A helical minibinder against a YdeI/OmpD-associated protein

The starting design is a 69-residue minibinder that lays its second and third helices against the target, a bacteriocin-protection (YdeI or OmpD-associated) protein from the Terrabacteria group.

Target sequence: MVETAPTRSDRIRFTADVVVIGARPILRLPQDASAQLPSRGQVAVAGEMNGLAFEAVVEPDGMRGHWLGVEPGLALAEGESVTVEMERNDAWPEPQVPAEFEEALAETPAAEGTWGDITPTARWEWVRWVNATKNPQTRERRIEVSMSKLGKGMRRPCCFDLASCTDPELSKNGKLLGLS

Starting design: HEELRRALEGMTRAEQERLLIALEDAINELRAVHADDSDEMSEGEKRAFRRRYFEVMSMADFTDAYLRQ

Structure prediction before any mutation:
């Protein structure tokens, strides 16, 4: 029988103040919370922010730490305190796919086939890469490149360098922009 | 990939799925470590990291394809 609400010592709890970077409200994980994660990279998590349930992917900040986006249902201003309780999510959540990306997939059967065949983590990588620019012309070109590569059976974008796969309003040279 | 195929043939489905997760975790970890530490790496170390990353990515893609067939 399935246990519905196990109490586990591996849940990560922390409090952090909202920081706005590139118009996005985010939370920087305190070092001791960040160190509890199983990876320095992306970690899928689920839990609560100020009691509001969320699923998200915690992101590396390029300075041996992590950051987390503030749950959209919270109406919090910069500097407000958020209490987070979370744990590793066993399943990687499906990304929010941009409408123009979905439209391009529908128009590109070979790419759509690959898209349905790859893992959720791979789909997150494609979406992240497309969103890693604020220039609309570059974004459109990245969608076109995504369709071409997916259509050829490429299962992941070629994003070795984190700098090319991170929103430039949030990061420079792979490192989260600071308040300093 | 012949060694990886042979290994996969010797695993249960659950073991194969865990391997894919571990390979995806390794990709994720390598990229983050590179970003964290790149200022301290020589050019030779950077090339070694890049080569390792693509080796692991290739293994993950192969394993994923194996599980989906």
């Amino acid at each position: 029988m399935v246990e519905t609400a196990p109490t586990r010592s591996d849940r990560i709890r922390f409090t952090a103040d909202v920081v706005v970077i590139g118009a996005r409200p985010i939370l920087r994980l305190p070092q001791d919370a960040s160190a509890q994660l199983p990876s320095r990279g992306q970690v899928a998590v689920a839990g609560e922010m100020n009691g509001l349930a969320f699923e998200a992917v915690v992101e590396p900040d390029g300075m041996r730490g992590h950051w987390l986006g503030v749950e959209p249902g919270l109406a919090l201003a910069e500097g407000e305190s958020v209490t987070v309780e979370m744990e590793r999510n066993d399943a990687w959540p499906e990304p929010q796919v941009p409408a123009e990306f979905e439209e391009a997939l529908a128009e590109t059967p070979a790419a759509e086939g690959t898209w349905g065949d790859i893992t959720p983590t791979a789909r997150w990588e494609w979406v992240r890469w497309v969103n890693a620019t604020k220039n609309p012309q570059t974004r459109e070109r990245r969608i076109e490149v995504s369709m071409s590569k997916l259509g050829k059976g490429m299962r992941r974008p070629c994003c070795f360098d984190l700098a090319s796969c991170t929103d430039p309003e949030l990061s420079k040279n792979g490192k989260l922009l600071g308040l300093s | 990939h012949e060694e990886l195929r042979r290994a996969l043939e010797g695993m249960t489905r659950a073991e194969q799925e865990r391997l894919l997760i571990a390979l995806e975790d390794a990709i994720n970890e390598l990229r983050a470590v590179h970003a964290d530490d790149s200022d301290e790496m020589s050019e030779g170390e950077k090339r070694a990291f890049r080569r390792r990353y693509f080796e692991v990515m290739s293994m993950a893609d192969f394993t994923d394809a194996y599980l989906r067939q």

Along helix 2, the binder's Glu24 meets the target's Thr119, Thr121 and Arg156, while its Asp36, Asp37 and Glu40 face the target's Arg40 and Arg64. Helix 3 runs past target residues Arg155, Arg156 and Phe160. Every structure and binding effect here is a computational prediction, not a measurement. Each step makes one substitution in the template, meaning the best design so far.

Let's talk about D36W. It is predicted to hurt binding. The binder's Asp36 forms a salt bridge with the target's Arg40 and hydrogen bonds to the backbone of Met63 and Arg64. A bulky, neutral tryptophan cannot reproduce that arrangement, which may be why the variant has no reliable placement. Asp36 stays.

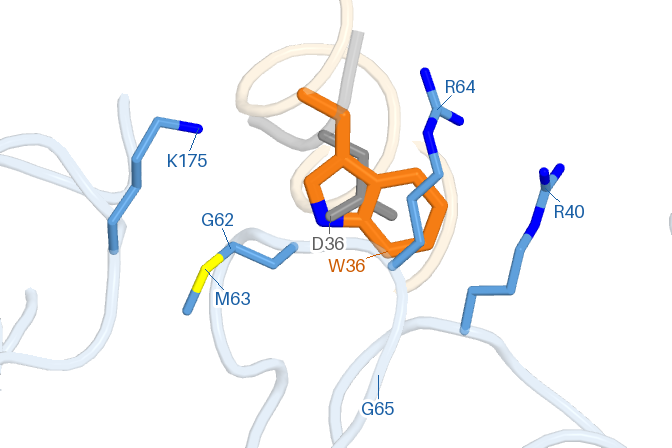
D36W, with the old side chain gray, the new one orange, and target residues including Arg40, Met63 and Arg64 blue. These views use one predicted model apiece and draw its polar contacts as dashes; the text counts only contacts that most of the models share.

Judged against the template, D64I confers greatly diminished predicted binding. Asp64, on binder helix 3, lies against the target's Arg155 and pairs with its charge. With isoleucine the binding mode becomes uncertain, plausibly because a branched hydrocarbon offers the arginine no polar partner. We keep the aspartate.

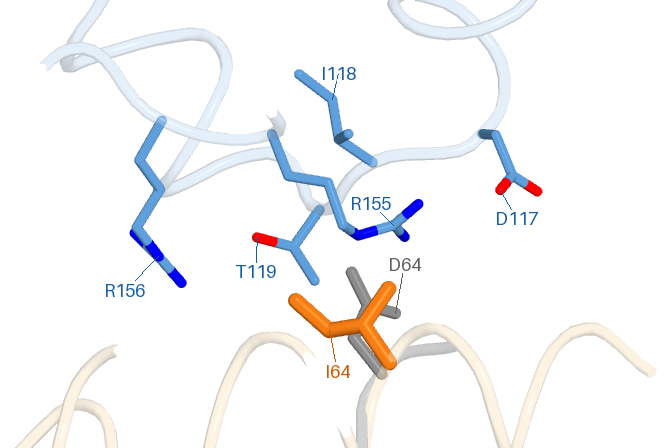
D64I laid onto the template's pose, near target Thr119, Arg155 and Arg156.

The binder is altered by D36E. Its modelled grip stays about as it was. Glutamate keeps the salt bridge to the target's Arg40 but gives up the backbone hydrogen bonds, and the binder's Asp37 and Glu40 lose their pairings with Arg40 and Arg64, respectively. Set beside tryptophan, this suggests that charge matters more here than exact geometry. The template is unchanged.

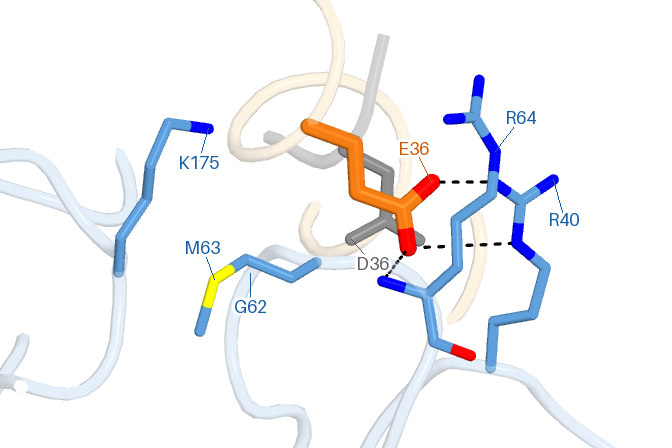
D36E among target Arg40, Gly62, Met63 and Arg64.

With R31V, the computed complex seems about as tightly bound. Arg31, on binder helix 2, pairs with the target's Glu125 and rests on Phe160 and Leu162, but also sits near the positive Arg128. Valine only grazes the hydrophobic pair. Relief from repulsion may offset the lost contacts, and Arg31 remains.

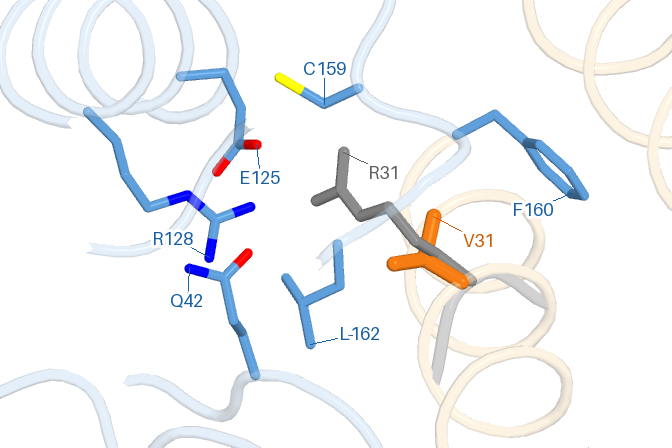
R31V near target Glu125, Arg128, Phe160 and Leu162.

Now consider E24L. It is expected to hurt binding. The binder's Glu24 hydrogen bonds to the target's Thr119 and Thr121 and forms a salt bridge with Arg156. Leucine can do neither, and no convincing docked arrangement emerges. This polar site appears to need the carboxylate, which we retain.

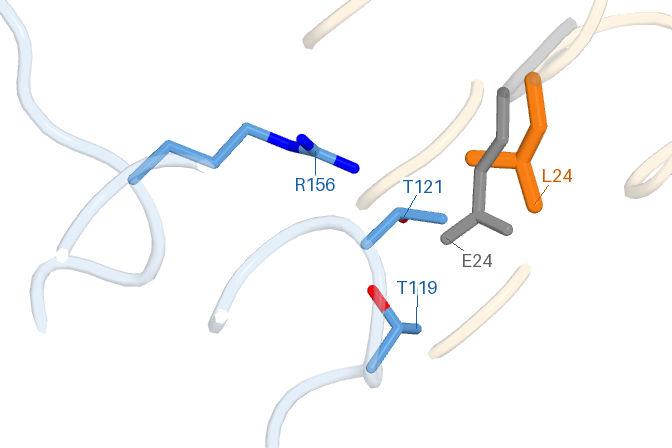
E24L beside target Thr119, Thr121 and Arg156.

Relative to the template, A32R confers much weaker predicted binding. The binder's small Ala32 tucks against the target's Arg40 and Pro60, whereas the arginine variant cannot be placed with confidence. A long, positive side chain probably both crowds this spot and repels Arg40. Alanine stays.

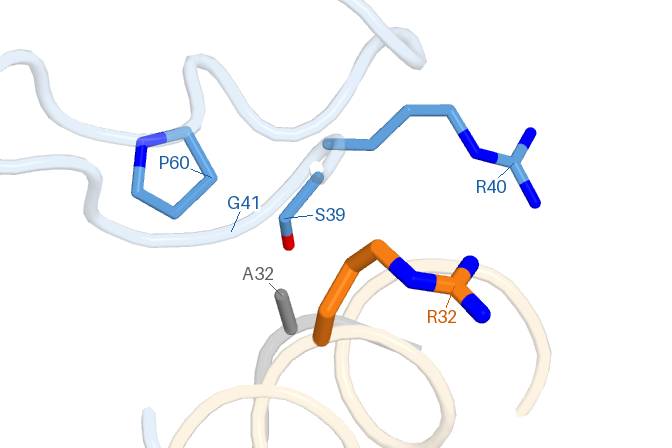
A32R beside target Ser39, Arg40, Gly41 and Pro60.

The next step alters the binder by R31H. Its predicted hold is essentially unchanged. Histidine trades arginine's salt bridge and hydrophobic contacts for a hydrogen bond to the backbone of the target's Cys159. Since valine also fares comparably, the position looks tolerant. The template keeps arginine.

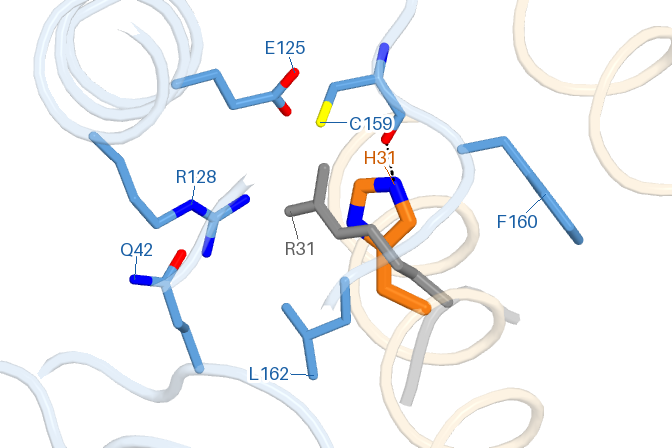
R31H near target Glu125, Cys159, Phe160 and Leu162.

With N28F, the modelled complex seems more tightly bound. Asn28, in the middle of binder helix 2, only brushes the target's Gly41 and Gln42. Phenylalanine settles against both and reaches Trp92, Thr121, Trp124 and Glu125. The ring appears to fill a partly aromatic pocket, outweighing losses elsewhere, such as the contact between the binder's Phe54 and the target's Phe160. N28F joins the template.

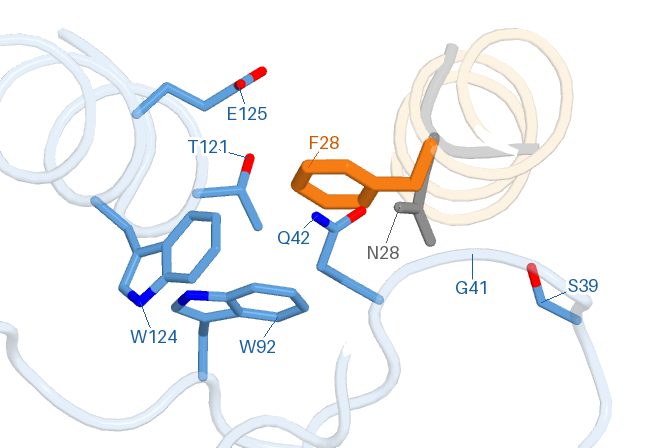
N28F among target Gly41, Gln42, Trp92, Thr121, Trp124 and Glu125.

Let's turn to E24H. It is predicted to hurt binding badly. Glu24 of the binder still engages the target's Thr119, Thr121 and Arg156 in the template, but with histidine the complex is poorly defined. Histidine can hydrogen bond, yet like leucine it lacks a negative charge, so polarity alone seems insufficient. Glu24 is kept.

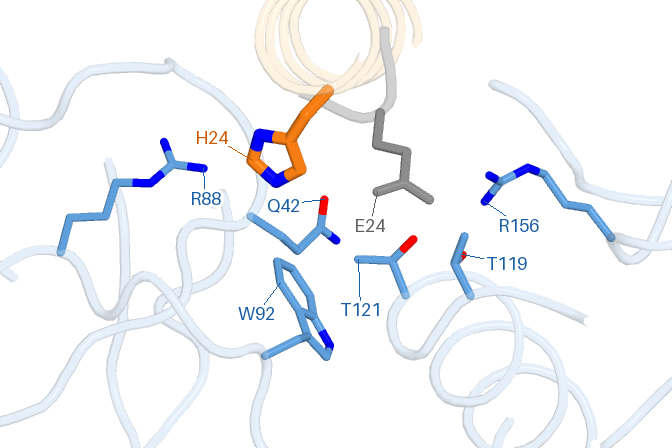
E24H laid onto the template's pose, near target Thr119, Thr121 and Arg156.

Judged against the template, F49L confers improved predicted binding. Phe49, on binder helix 3, makes no consistent contact with the target, whereas leucine rests against the target's Phe160. Helix 2 gains contacts too: the binder's Glu29, Arg31 and His34 with the target's Arg40, Gln42 and Asp161, respectively. The smaller side chain may let both helices seat better. F49L is carried forward alongside N28F.

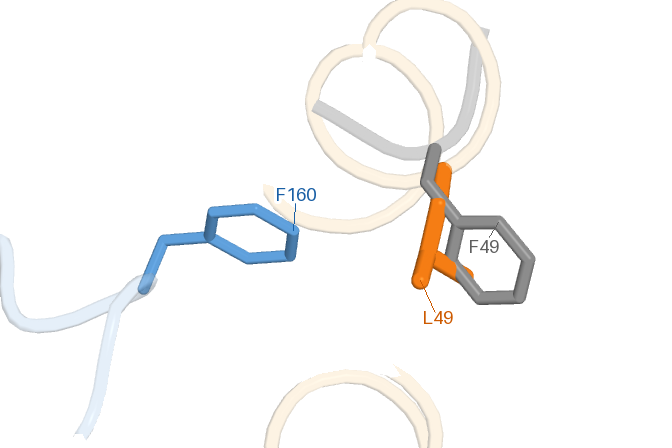
F49L beside target Phe160.

The binder is next altered by F28D. Its computed grip is thereby loosened. Aspartate hydrogen bonds to the target's Gln42 but no longer reaches Trp92, Thr121 or Trp124, and it brings a negative charge close to Glu125. The binder's Glu29 also loses its hydrogen bonds to the target. The new polar contacts seem a poor exchange for a filled pocket, so Phe28 stays.

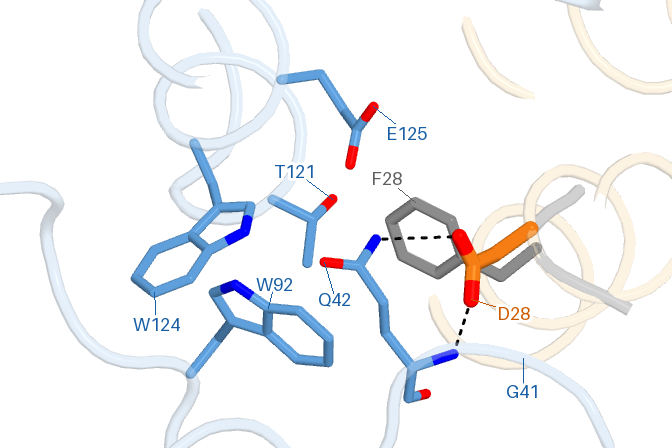
F28D among target Gln42, Trp92, Trp124 and Glu125.

With R68V, the predicted complex seems about as tight as before. In the current template Arg68, near the binder's C terminus, forms a salt bridge with the target's Asp117 and hydrogen bonds to the backbone of Asp117 and Ile118. Valine simply leans on Asp117. Arginine's closeness to the target's Arg123 and Arg155 may cancel much of its benefit. The template stands.

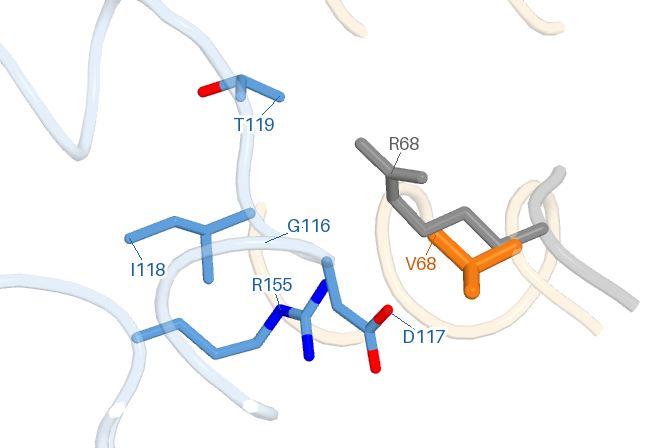
R68V near target Asp117, Ile118 and Arg155.

Let's talk about R50K. It makes no appreciable difference to predicted binding. Arginine and lysine at this binder position both lie against the target's Phe160, presumably because either long side chain can cover the ring. Arg50 is retained.

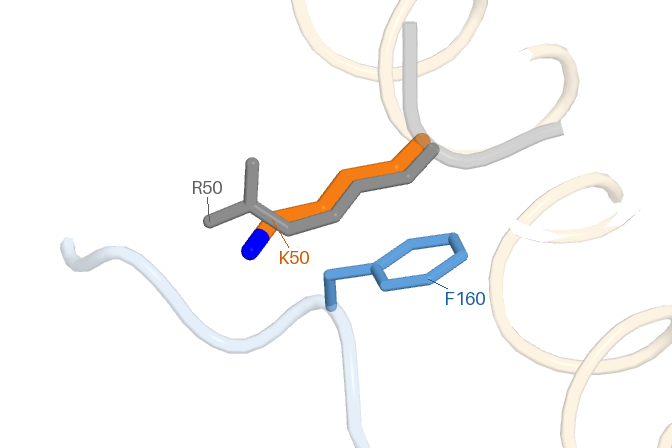
R50K beside target Phe160.

Compared with the template, R68N confers no real change in expected binding. Asparagine keeps a hydrogen bond to the backbone of the target's Asp117 while shedding both the salt bridge and the nearby like charges. As with valine, the binder seems not to depend on a charge here. The substitution is not adopted.

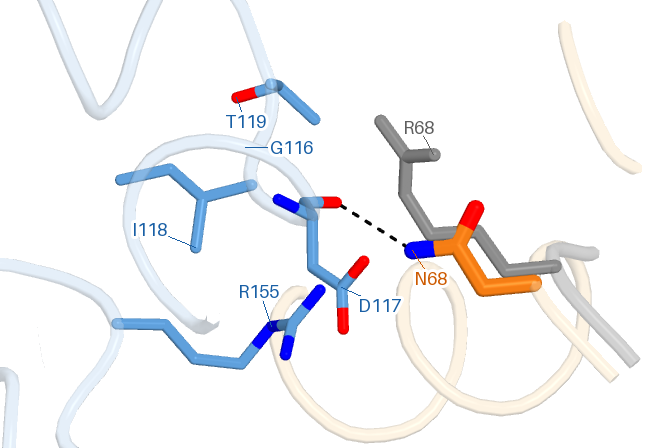
R68N near target Gly116, Asp117 and Ile118.

Another step alters the binder by A35E. Its modelled hold is weakened. The binder's Ala35 touches the target's Leu162 and hydrogen bonds through its backbone to Lys175. Glutamate keeps these contacts and reaches Gly174, but puts its carboxylate near the target's Asp161, with which the binder's His34 loses contact. Repulsion is the likely cost, and alanine stays.

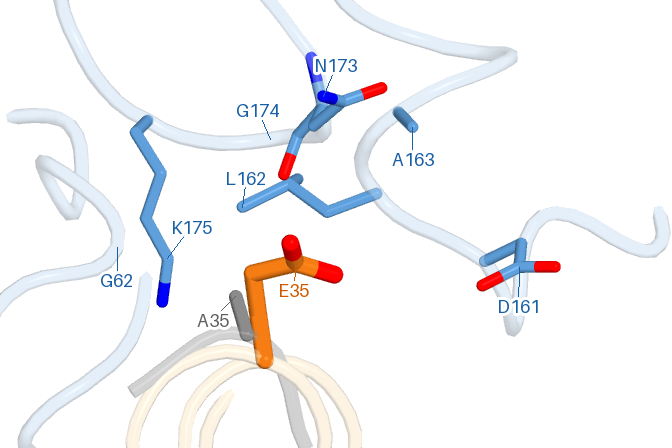
A35E among target Asp161, Leu162, Gly174 and Lys175.

With D64E, the computed complex seems about as tightly bound. Like the binder's Asp64, glutamate touches the target's Thr119 and pairs with Arg155. It adds a salt bridge to Arg156, contact with Ile118 and a hydrogen bond to the Thr119 backbone, and the contacts do not explain why these bring no gain. Given the isoleucine result, keeping an acid looks like what counts. Asp64 remains.

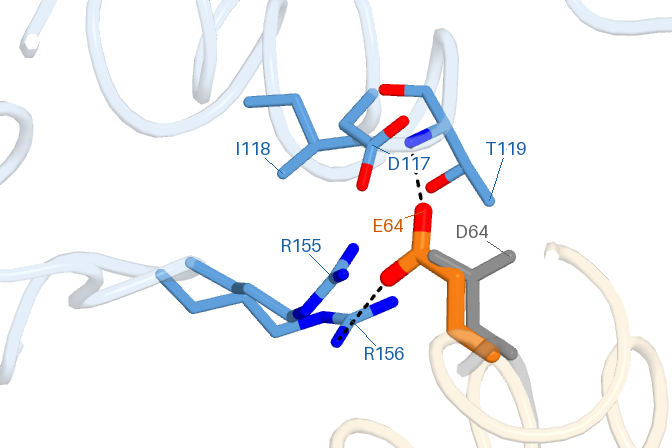
D64E beside target Ile118, Thr119, Arg155 and Arg156.

Now take D37Q. It leaves predicted binding much the same. The binder's Asp37 forms salt bridges with the target's Arg40 and Arg64, while glutamine hydrogen bonds to the former and lies against the latter. The binder's neighbouring Asp36 and Glu40 may supply enough negative charge. The template keeps Asp37.

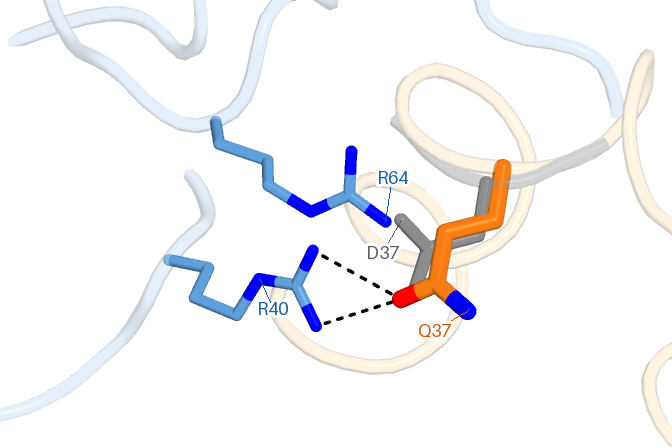
D37Q beside target Arg40 and Arg64.

Judged against the template, R68A confers essentially no change in predicted binding. Alanine hardly reaches the target's Asp117 and makes none of arginine's polar contacts. Together with valine and asparagine, it suggests that this binder side chain contributes little on balance. Arg68 is left in place.

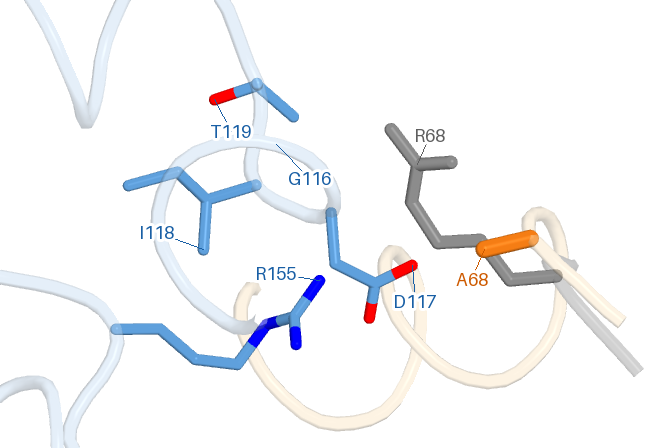
R68A near target Asp117, Ile118 and Arg155.

The best design overall is N28F/F49L. It is predicted to bind far better than the starting design, with a confidently modelled interface.

Final design: HEELRRALEGMTRAEQERLLIALEDAIFELRAVHADDSDEMSEGEKRALRRRYFEVMSMADFTDAYLRQ

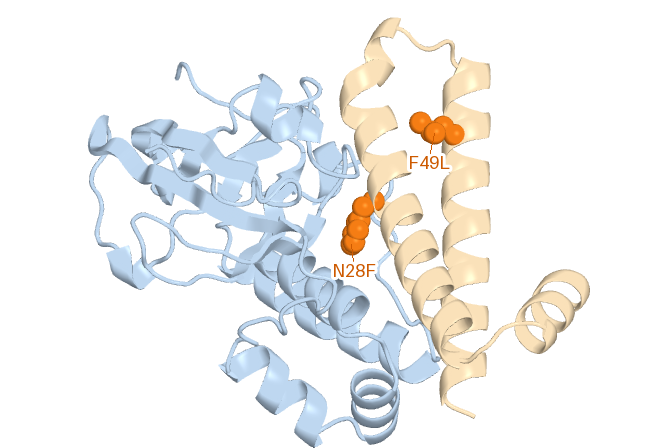
The whole final complex, with the target pale blue, the binder pale orange and the N28F/F49L side chains as orange spheres.

The predictions favor a binder that combines well-fitted hydrophobic side chains with acids facing the target's arginines. Phenylalanine suits binder position 28, in the pocket by the target's Trp92 and Trp124, and leucine suits position 49, against the target's Phe160. The preferred acids are glutamate at 24, facing the target's Thr119, Thr121 and Arg156, and either aspartate or glutamate at 36 and 64, facing its Arg40 and Arg155, respectively. Binder positions 31 and 68 accept varied side chains, while 37 tolerates glutamine and 50 lysine.

The same predictions argue against uncharged replacements for the acids at 24, 36 and 64, and against small polar residues at 28. They favor keeping alanine at 32 and 35, avoiding a long positive side chain beside the target's Arg40 or a negative one beside its Asp161.